Mutations in a nanobody modelled against a Xanthomonas phospholipase

The target was a phospholipase from Xanthomonas, possibly a single domain of the enzyme. The binding site comprised a set of β-strands and their neighbouring loops. All structures and binding effects described here were computed, and none was measured.

Target sequence: MTLLTSAPAFATGDILTFGADHAPHSFIVYSGGDDDGIGGLVVYWPKIAARSLPAGSTKWDFNREANELRVTFTNPGRNDLPPSFTLEIVGKRGTLTYGKRVLSGTTTWMSGPLKGY

Starting nanobody (VHH, 120 residues): QVQLQESGGGLVQAGGSLRLSCAASGSGVEIAVMGWYRQAPGKQRELVAAIIKDDIINYANSVKGRFTISRDNAANTVYLQMNSLKPEDTAVYYCNVLTIDGGGKISRYWGQGTQVTVSS

Predicted starting complex, target first:
């Protein structure tokens, strides 16, 4: 009687990207590693070396079935990291907010049906 | 402009092994991701394995412990060693490469696909 649930069989990872439309800000987001949510981000930010953000510096709300993701990064006081930001992704579009700036961009989810089929 | 050359697919009996290769050429910019996706008939394309910048490796749960991804950075080549193959691994396997240029533009490249068929 102790066995009861079938979990969803598919905590399958993905890689998704965000690129700002008119600025060089770009993100590679990977999911499905040891963490049920976001395994990490590689952030490309002007004048800052591209890198993964520190563990514990991000909070997220991730609905993979709806292709919706909200990530908030709080800079812990390091000048070799981006300023604190929020990235909001819905489907193929995203919005990067930091300070008073709001940047829109294009998001690509690498899993799923091949386009044009 | 990146060109991808995939190889290594084929037909194998369950329990067998295959090794896929994908060589990327023509890139003058950073390769940020090299990896493999697969698509079985009637299913969505799914991540199998990827090597992300700084040697972060991500596997699909269904292949952990059976598949190993590796790369040769000098040759810009990614490999997928597939052991203990099961009929449910049958799919077209696609090499995937993401590049990023100095302006932050991400470009995405897919191989043509290679069929892997695992018979019971």

Numbering runs sequentially along each chain and follows no antibody scheme. In the starting model, the nanobody's CDR2 lay against target Ile15 and Tyr30, its CDR3 reached target Thr17, Ser26, Tyr44 and Met110, and its framework met target Asp14 and the loop around Gly112. Each variant was made from, and compared with, the best design up to that point, called the working design. Mutations always refer to the nanobody.

1. The combination E30W, D54K, I106H and R108H greatly reduced predicted binding. Nanobody Glu30 in CDR1 had hydrogen-bonded to target Tyr44, while Asp54 in CDR2 had no stable partner. In CDR3, Ile106 had rested on target Thr17 and Ser26, and Arg108 on target Thr108 and Met110. The variant could not be placed reliably, so no single cause was identifiable.

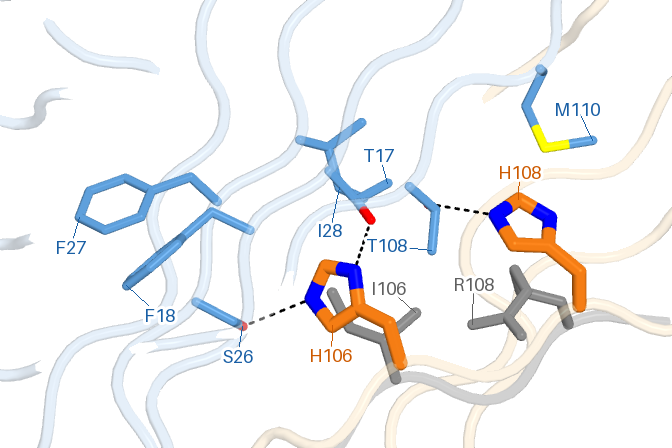
I106H and R108H near target Thr17, Ser26, Thr108 and Met110, with old side chains gray, new ones orange and target residues blue. Each close-up shows one of several predicted models, with close polar atoms joined by dashes; the text goes by what most predictions agree on, which may be fewer bonds.

2. With I52R, I100L and I106Y, predicted binding fell sharply, and no dependable complex emerged. The three nanobody isoleucines had touched target Ile15 and Tyr30 (from position 52), Tyr44 (from 100), and Thr17 and Ser26 (from 106). A long, charged arginine may have been ill-suited to the largely nonpolar Ile15–Tyr30 patch, although it was not tested alone.

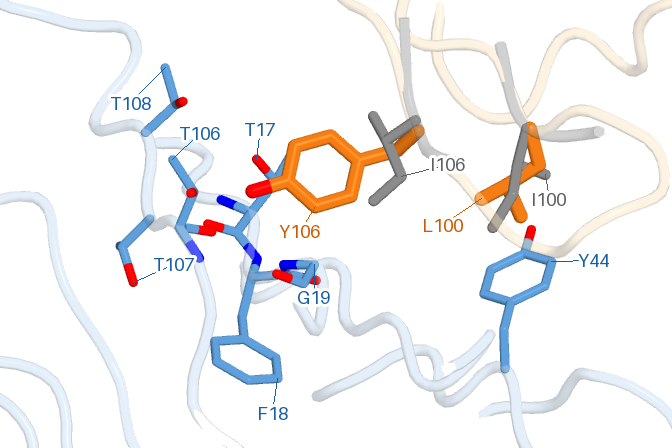
I106Y and I100L laid onto the earlier design's pose, with target Thr17, Phe18 and Tyr44.

3. E30I alone strongly reduced predicted binding. The isoleucine lay against target Tyr44 but could not accept a hydrogen bond as the glutamate had. The nanobody shifted, and its Ile52 gained contact with target Val42, but its framework Tyr37 lost the bond to target Asp14, and contacts with target Ala50 and Thr108 disappeared. This wider disturbance may have mattered more than the local bond.

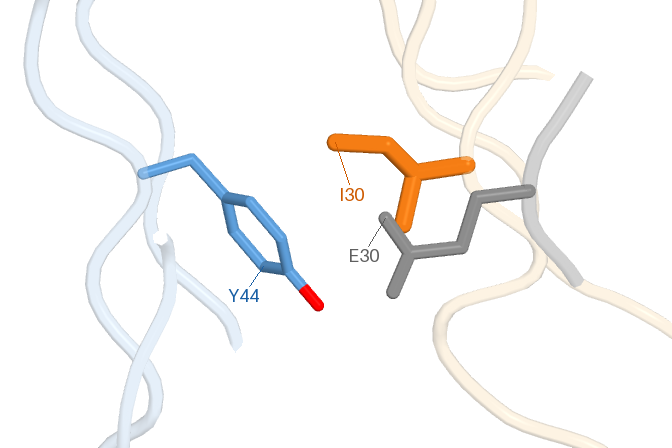
E30I beside target Tyr44.

4. I106T left predicted binding essentially unchanged. Threonine, β-branched like isoleucine, stayed against target Thr17 and added a hydrogen bond to it, but gave up contact with target Ser26. The pose moved, gaining contacts with target Thr12, Ile28 and Tyr30 and losing one with Leu114. Gains and losses apparently balanced, and the starting sequence remained the working design.

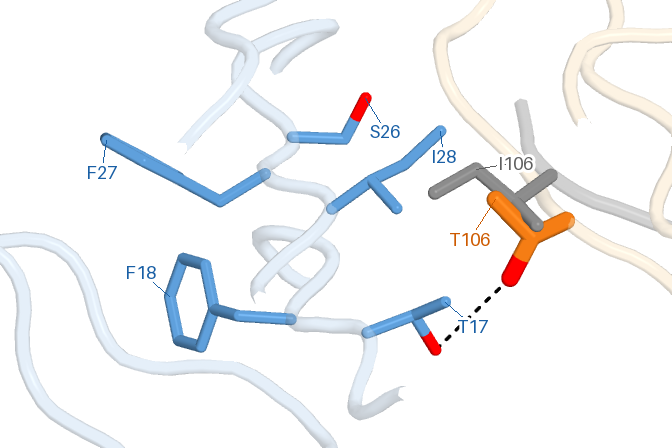
I106T with target Thr17, Ser26 and Ile28.

5. Combining I56K, I100L, I106V and R108A led to a large reduction in predicted binding. Nanobody Ile56 in CDR2 had leaned on target Tyr30. Valine and alanine shortened the CDR3 side chains facing target Thr17 and Met110, which may have removed useful packing, but the modelled complex was too uncertain to show this.

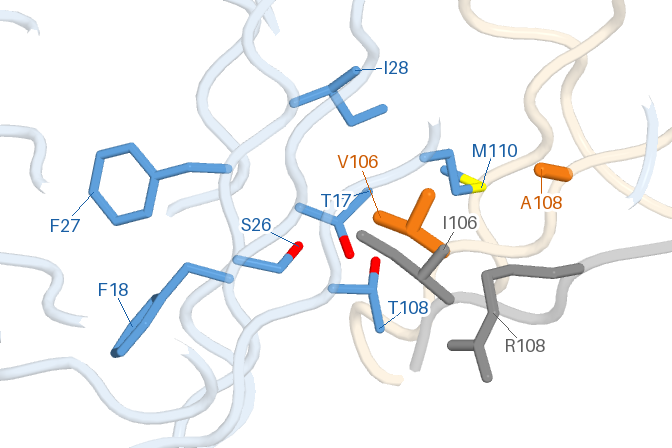
I106V and R108A near target Thr17, Ser26, Thr108 and Met110.

6. For A50L, I100L, G103A and R108K, predicted binding was much reduced, with no reliable placement. Nanobody Ala50 in CDR2 and Gly103 in CDR3 had only grazed target Ile15 and Pro24, respectively. Lysine preserved the charge at nanobody position 108, so charge there was not sufficient to hold this variant in place. The leucine at 50 may have lacked room.

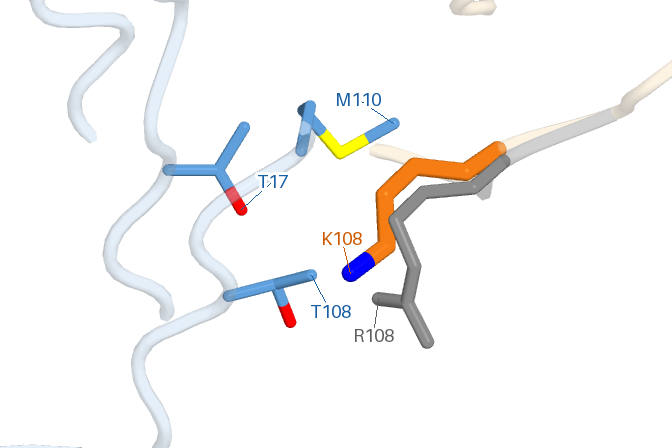
R108K laid onto the earlier design's pose, with target Thr17, Thr108 and Met110.

7. I52F, L98S, G104D and R108S together reduced predicted binding severely. Nanobody Leu98 and Arg108 had both covered target Met110, and the backbone of nanobody Gly104 had bonded to target Ser26. Small, polar serines would cover a methionine poorly, and phenylalanine added bulk beside target Tyr30. Without a trustworthy pose, these explanations remained conjectural.

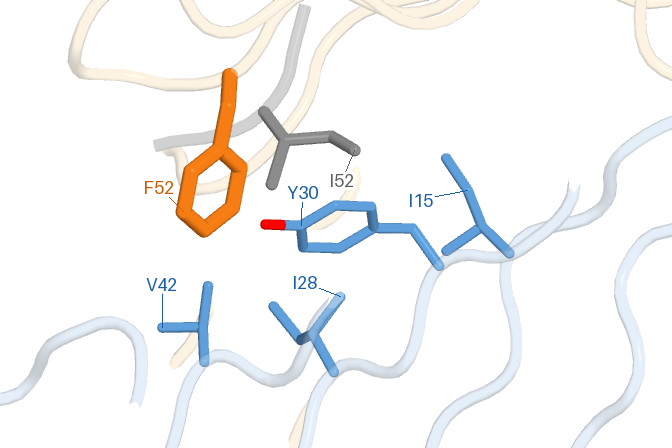
I52F laid onto the earlier design's pose, with target Ile15, Ile28, Tyr30 and Val42.

8. N58Q, in CDR2, improved predicted binding. The asparagine had hydrogen-bonded to the backbone of target Ser31, whereas the glutamine bonded to the backbone of target Gly32 and also lay against target Tyr30. Its extra methylene presumably let it reach along the loop while offering more surface to the ring. This variant became the working design.

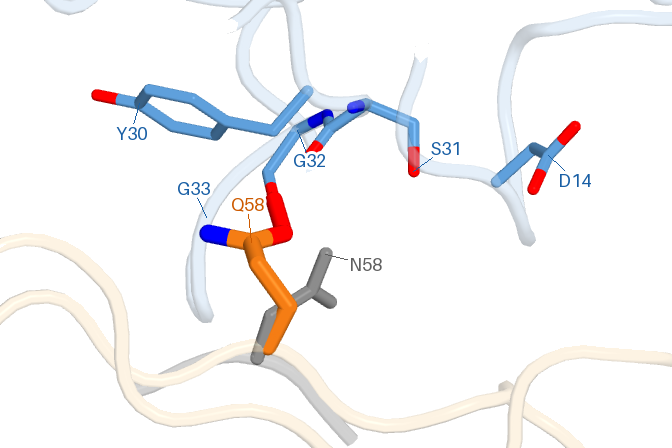
N58Q with target Tyr30, Ser31 and Gly32.

9. A50Y, I56F and G103V caused a steep reduction in predicted binding, and the nanobody found no convincing position. Aromatic rings replaced the CDR2 alanine near target Ile15 and the isoleucine on target Tyr30, while valine replaced the CDR3 glycine near target Pro24. Crowding around target Tyr30 was a plausible cause.

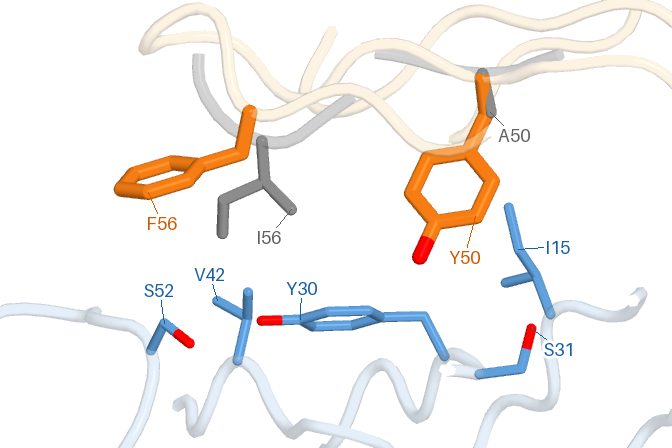
I56F and A50Y laid onto the earlier design's pose, with target Ile15, Tyr30 and Val42.

10. With I56K, I100L, G103M and R108V, predicted binding improved. Nanobody Lys56 kept the contact with target Tyr30, Leu100 extended from target Tyr44 to Ala50, and Met103 only brushed target Pro24 and Tyr44. Nanobody Val108 retained nonpolar contact with target Met110 but lacked the arginine's hydrogen bond to target Thr108.

Elsewhere, nanobody Asp54 bonded to target Ser52, and nanobody Leu98 reached target Ile28. The backbone of nanobody Gly102 bonded to target Tyr44 as nanobody Glu30 let go of it, and nanobody Ile52 left target Ile15. No mutation could be credited individually, and I56K and I100L had both appeared in variant 5, so their context evidently mattered. All four were carried forward.

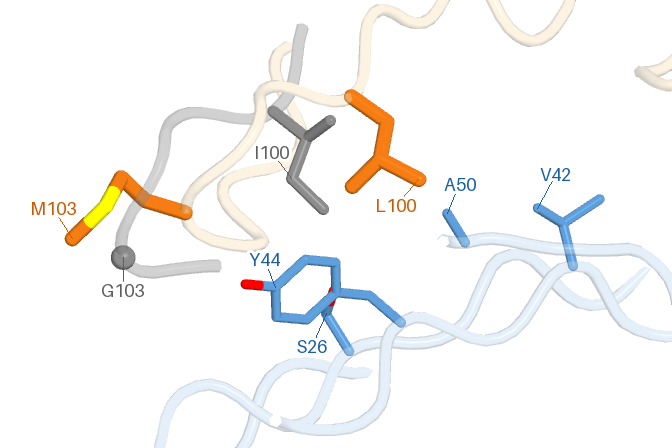
I100L and G103M with target Ser26, Val42, Tyr44 and Ala50.

11. The set A32D, Q58H and Y59Q greatly reduced predicted binding. Nanobody Asp32 in CDR1 formed a hydrogen bond to target Tyr44, where the alanine had merely skimmed target Ile28. Nanobody His58 still touched target Tyr30 but bonded to the backbone of target Ser31 instead of Gly32, and position 59 remained peripheral. Nanobody Tyr37 lost its bonds to target Asp14 and the Ile15 backbone, which probably outweighed the new bond.

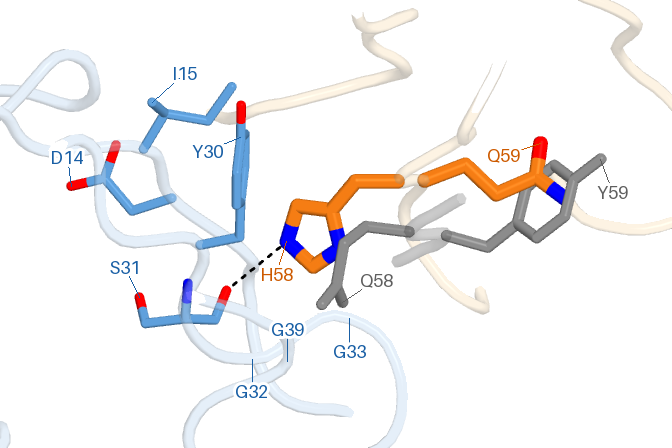
Q58H and Y59Q with target Tyr30, Ser31, Gly32 and Gly33.

12. After D101Y, G102I and M103V in CDR3, predicted binding was far weaker. Nanobody position 101 lost its faint contact with target Tyr44, position 102 lost its backbone bond to that residue, and Val103 only skirted target Ala23 and Pro24. The pose shifted and, despite some new packing, nanobody Tyr37 lost its bonds to target Asp14 and Ile15 and its contact with Met110. The branched isoleucine may have disfavored the loop shape that presented the backbone to target Tyr44.

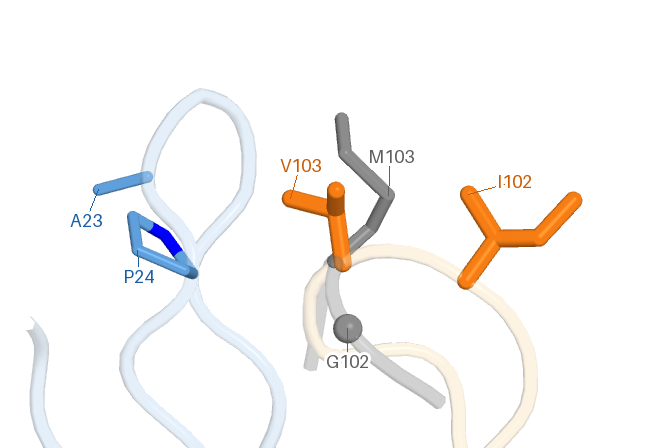
M103V and G102I near target Ala23 and Pro24, with the old nanobody laid onto the new pose.

13. N96Q, at the base of CDR3, reduced predicted binding drastically and left no credible pose. The asparagine had made only marginal contact with target Met110, so the contacts did not explain the result. The same lengthening that helped at nanobody position 58 may have lacked space here.

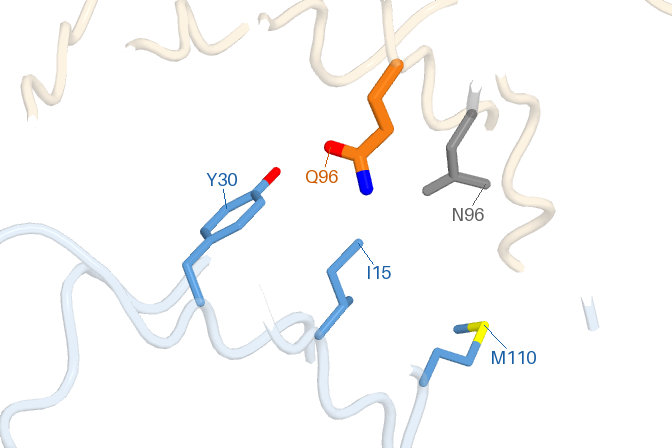
N96Q near target Ile15, Tyr30 and Met110.

14. I52G, K53L and G102S together improved predicted binding. Nanobody Gly52 traded side-chain packing on target Tyr30 for a backbone hydrogen bond to it. Nanobody Leu53 kept contact with target Val42 and added Arg51, but lost the backbone bond to target Ser52, while nanobody Ser102 preserved the backbone bond to target Tyr44.

Nanobody Ala32, Val33 and Tyr37 gained packing on target Val42, Tyr30 and Ile15, respectively, although nanobody Asp54 and Leu100 released target Ser52 and Ala50. Removing the isoleucine may have allowed a closer approach, and leucine would avoid placing a positive charge near target Arg51, but neither effect was isolated. All three mutations entered the working design.

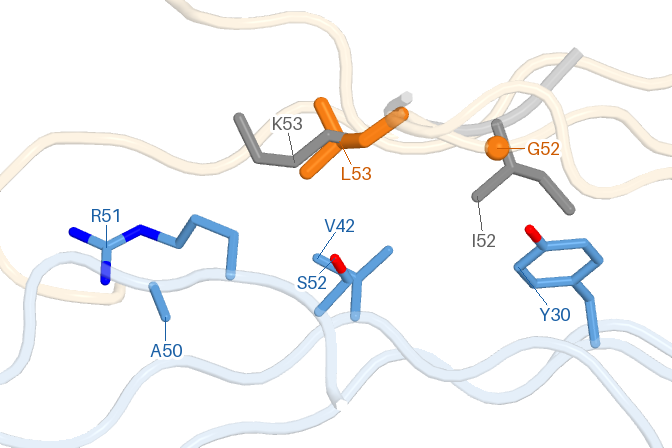
K53L and I52G with target Tyr30, Val42, Arg51 and Ser52.

15. With A50V, N96V, D101I and M103I, predicted binding was reduced. Nanobody Val50 touched target Ile15 and Tyr30 just as the alanine had, Val96 and Ile101 made little or no contact, and Ile103 settled on target Pro24. Nanobody Leu53 and Lys56 gained contacts with target Ser52, but Lys56 stopped packing on target Tyr30, and nanobody Ala32 left target Val42. The added hydrophobicity seemed to loosen the central fit.

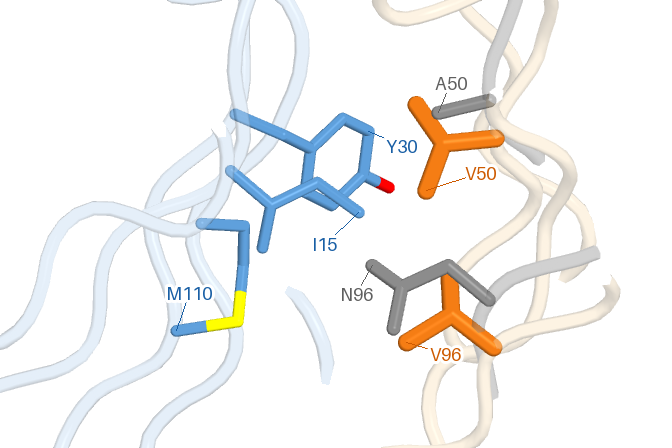
A50V and N96V with target Ile15, Tyr30 and Met110.

16. G52L, K56I, Q58K and M103G lowered predicted binding by a wide margin. Nanobody Leu52 met target Gly40 and Val42, but positions 52 and 56 both lost their backbone bonds to target Tyr30. Nanobody Lys58 still touched that ring but lacked the bond to target Gly32, and position 103 stayed marginal. The packing that nanobody Ala32, Val33 and Tyr37 had gained in variant 14 vanished, consistent with renewed bulk at 52 holding the surfaces apart.

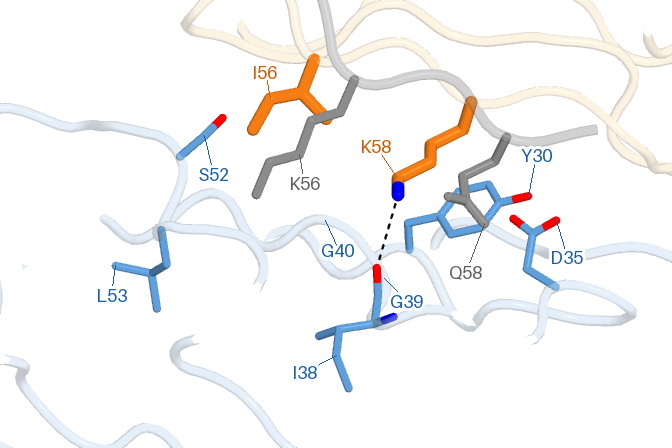
Q58K and K56I with target Tyr30, Gly39, Gly40 and Ser52.

The best design overall was variant 14, which carried I52G, K53L, I56K, N58Q, I100L, G102S, G103M and R108V. Its interface was modelled with confidence, and its predicted binding was greatly improved over the start.

Final sequence: QVQLQESGGGLVQAGGSLRLSCAASGSGVEIAVMGWYRQAPGKQRELVAAIGLDDKIQYANSVKGRFTISRDNAANTVYLQMNSLKPEDTAVYYCNVLTLDSMGKISVYWGQGTQVTVSS

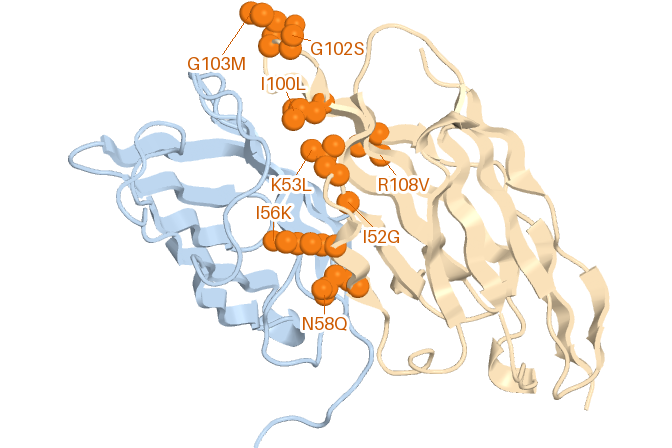
The final complex, with the target pale blue, the nanobody pale orange and side chains differing from the start as orange spheres.

The predictions favored a close fit around target Ile15, Ile28, Tyr30 and Val42. In the nanobody, this meant small residues at 50 and 52 (alanine and glycine), leucine at 53, lysine at 56 lying against target Tyr30, and glutamine at 58 reaching the target Gly32 backbone. Only the glutamine's benefit was shown in isolation. Framework Tyr37 appeared to anchor the complex through hydrogen bonds to target Asp14 and Ile15.

In CDR3, the predictions favored aliphatic side chains at 98 (on target Ile15 and Ile28), 100 (on target Tyr44) and 108 (on target Met110), with isoleucine or threonine at 106 against target Thr17. Small residues at nanobody positions 102 and 104 supplied backbone bonds to target Tyr44 and Ser26. The models argued against glutamine at nanobody position 96, isoleucine at 30 in the starting background, and any change that broke the Tyr37 bonds. Bulky residues at 50, 52 or 102 also appeared unfavorable, although they were tested only in combinations.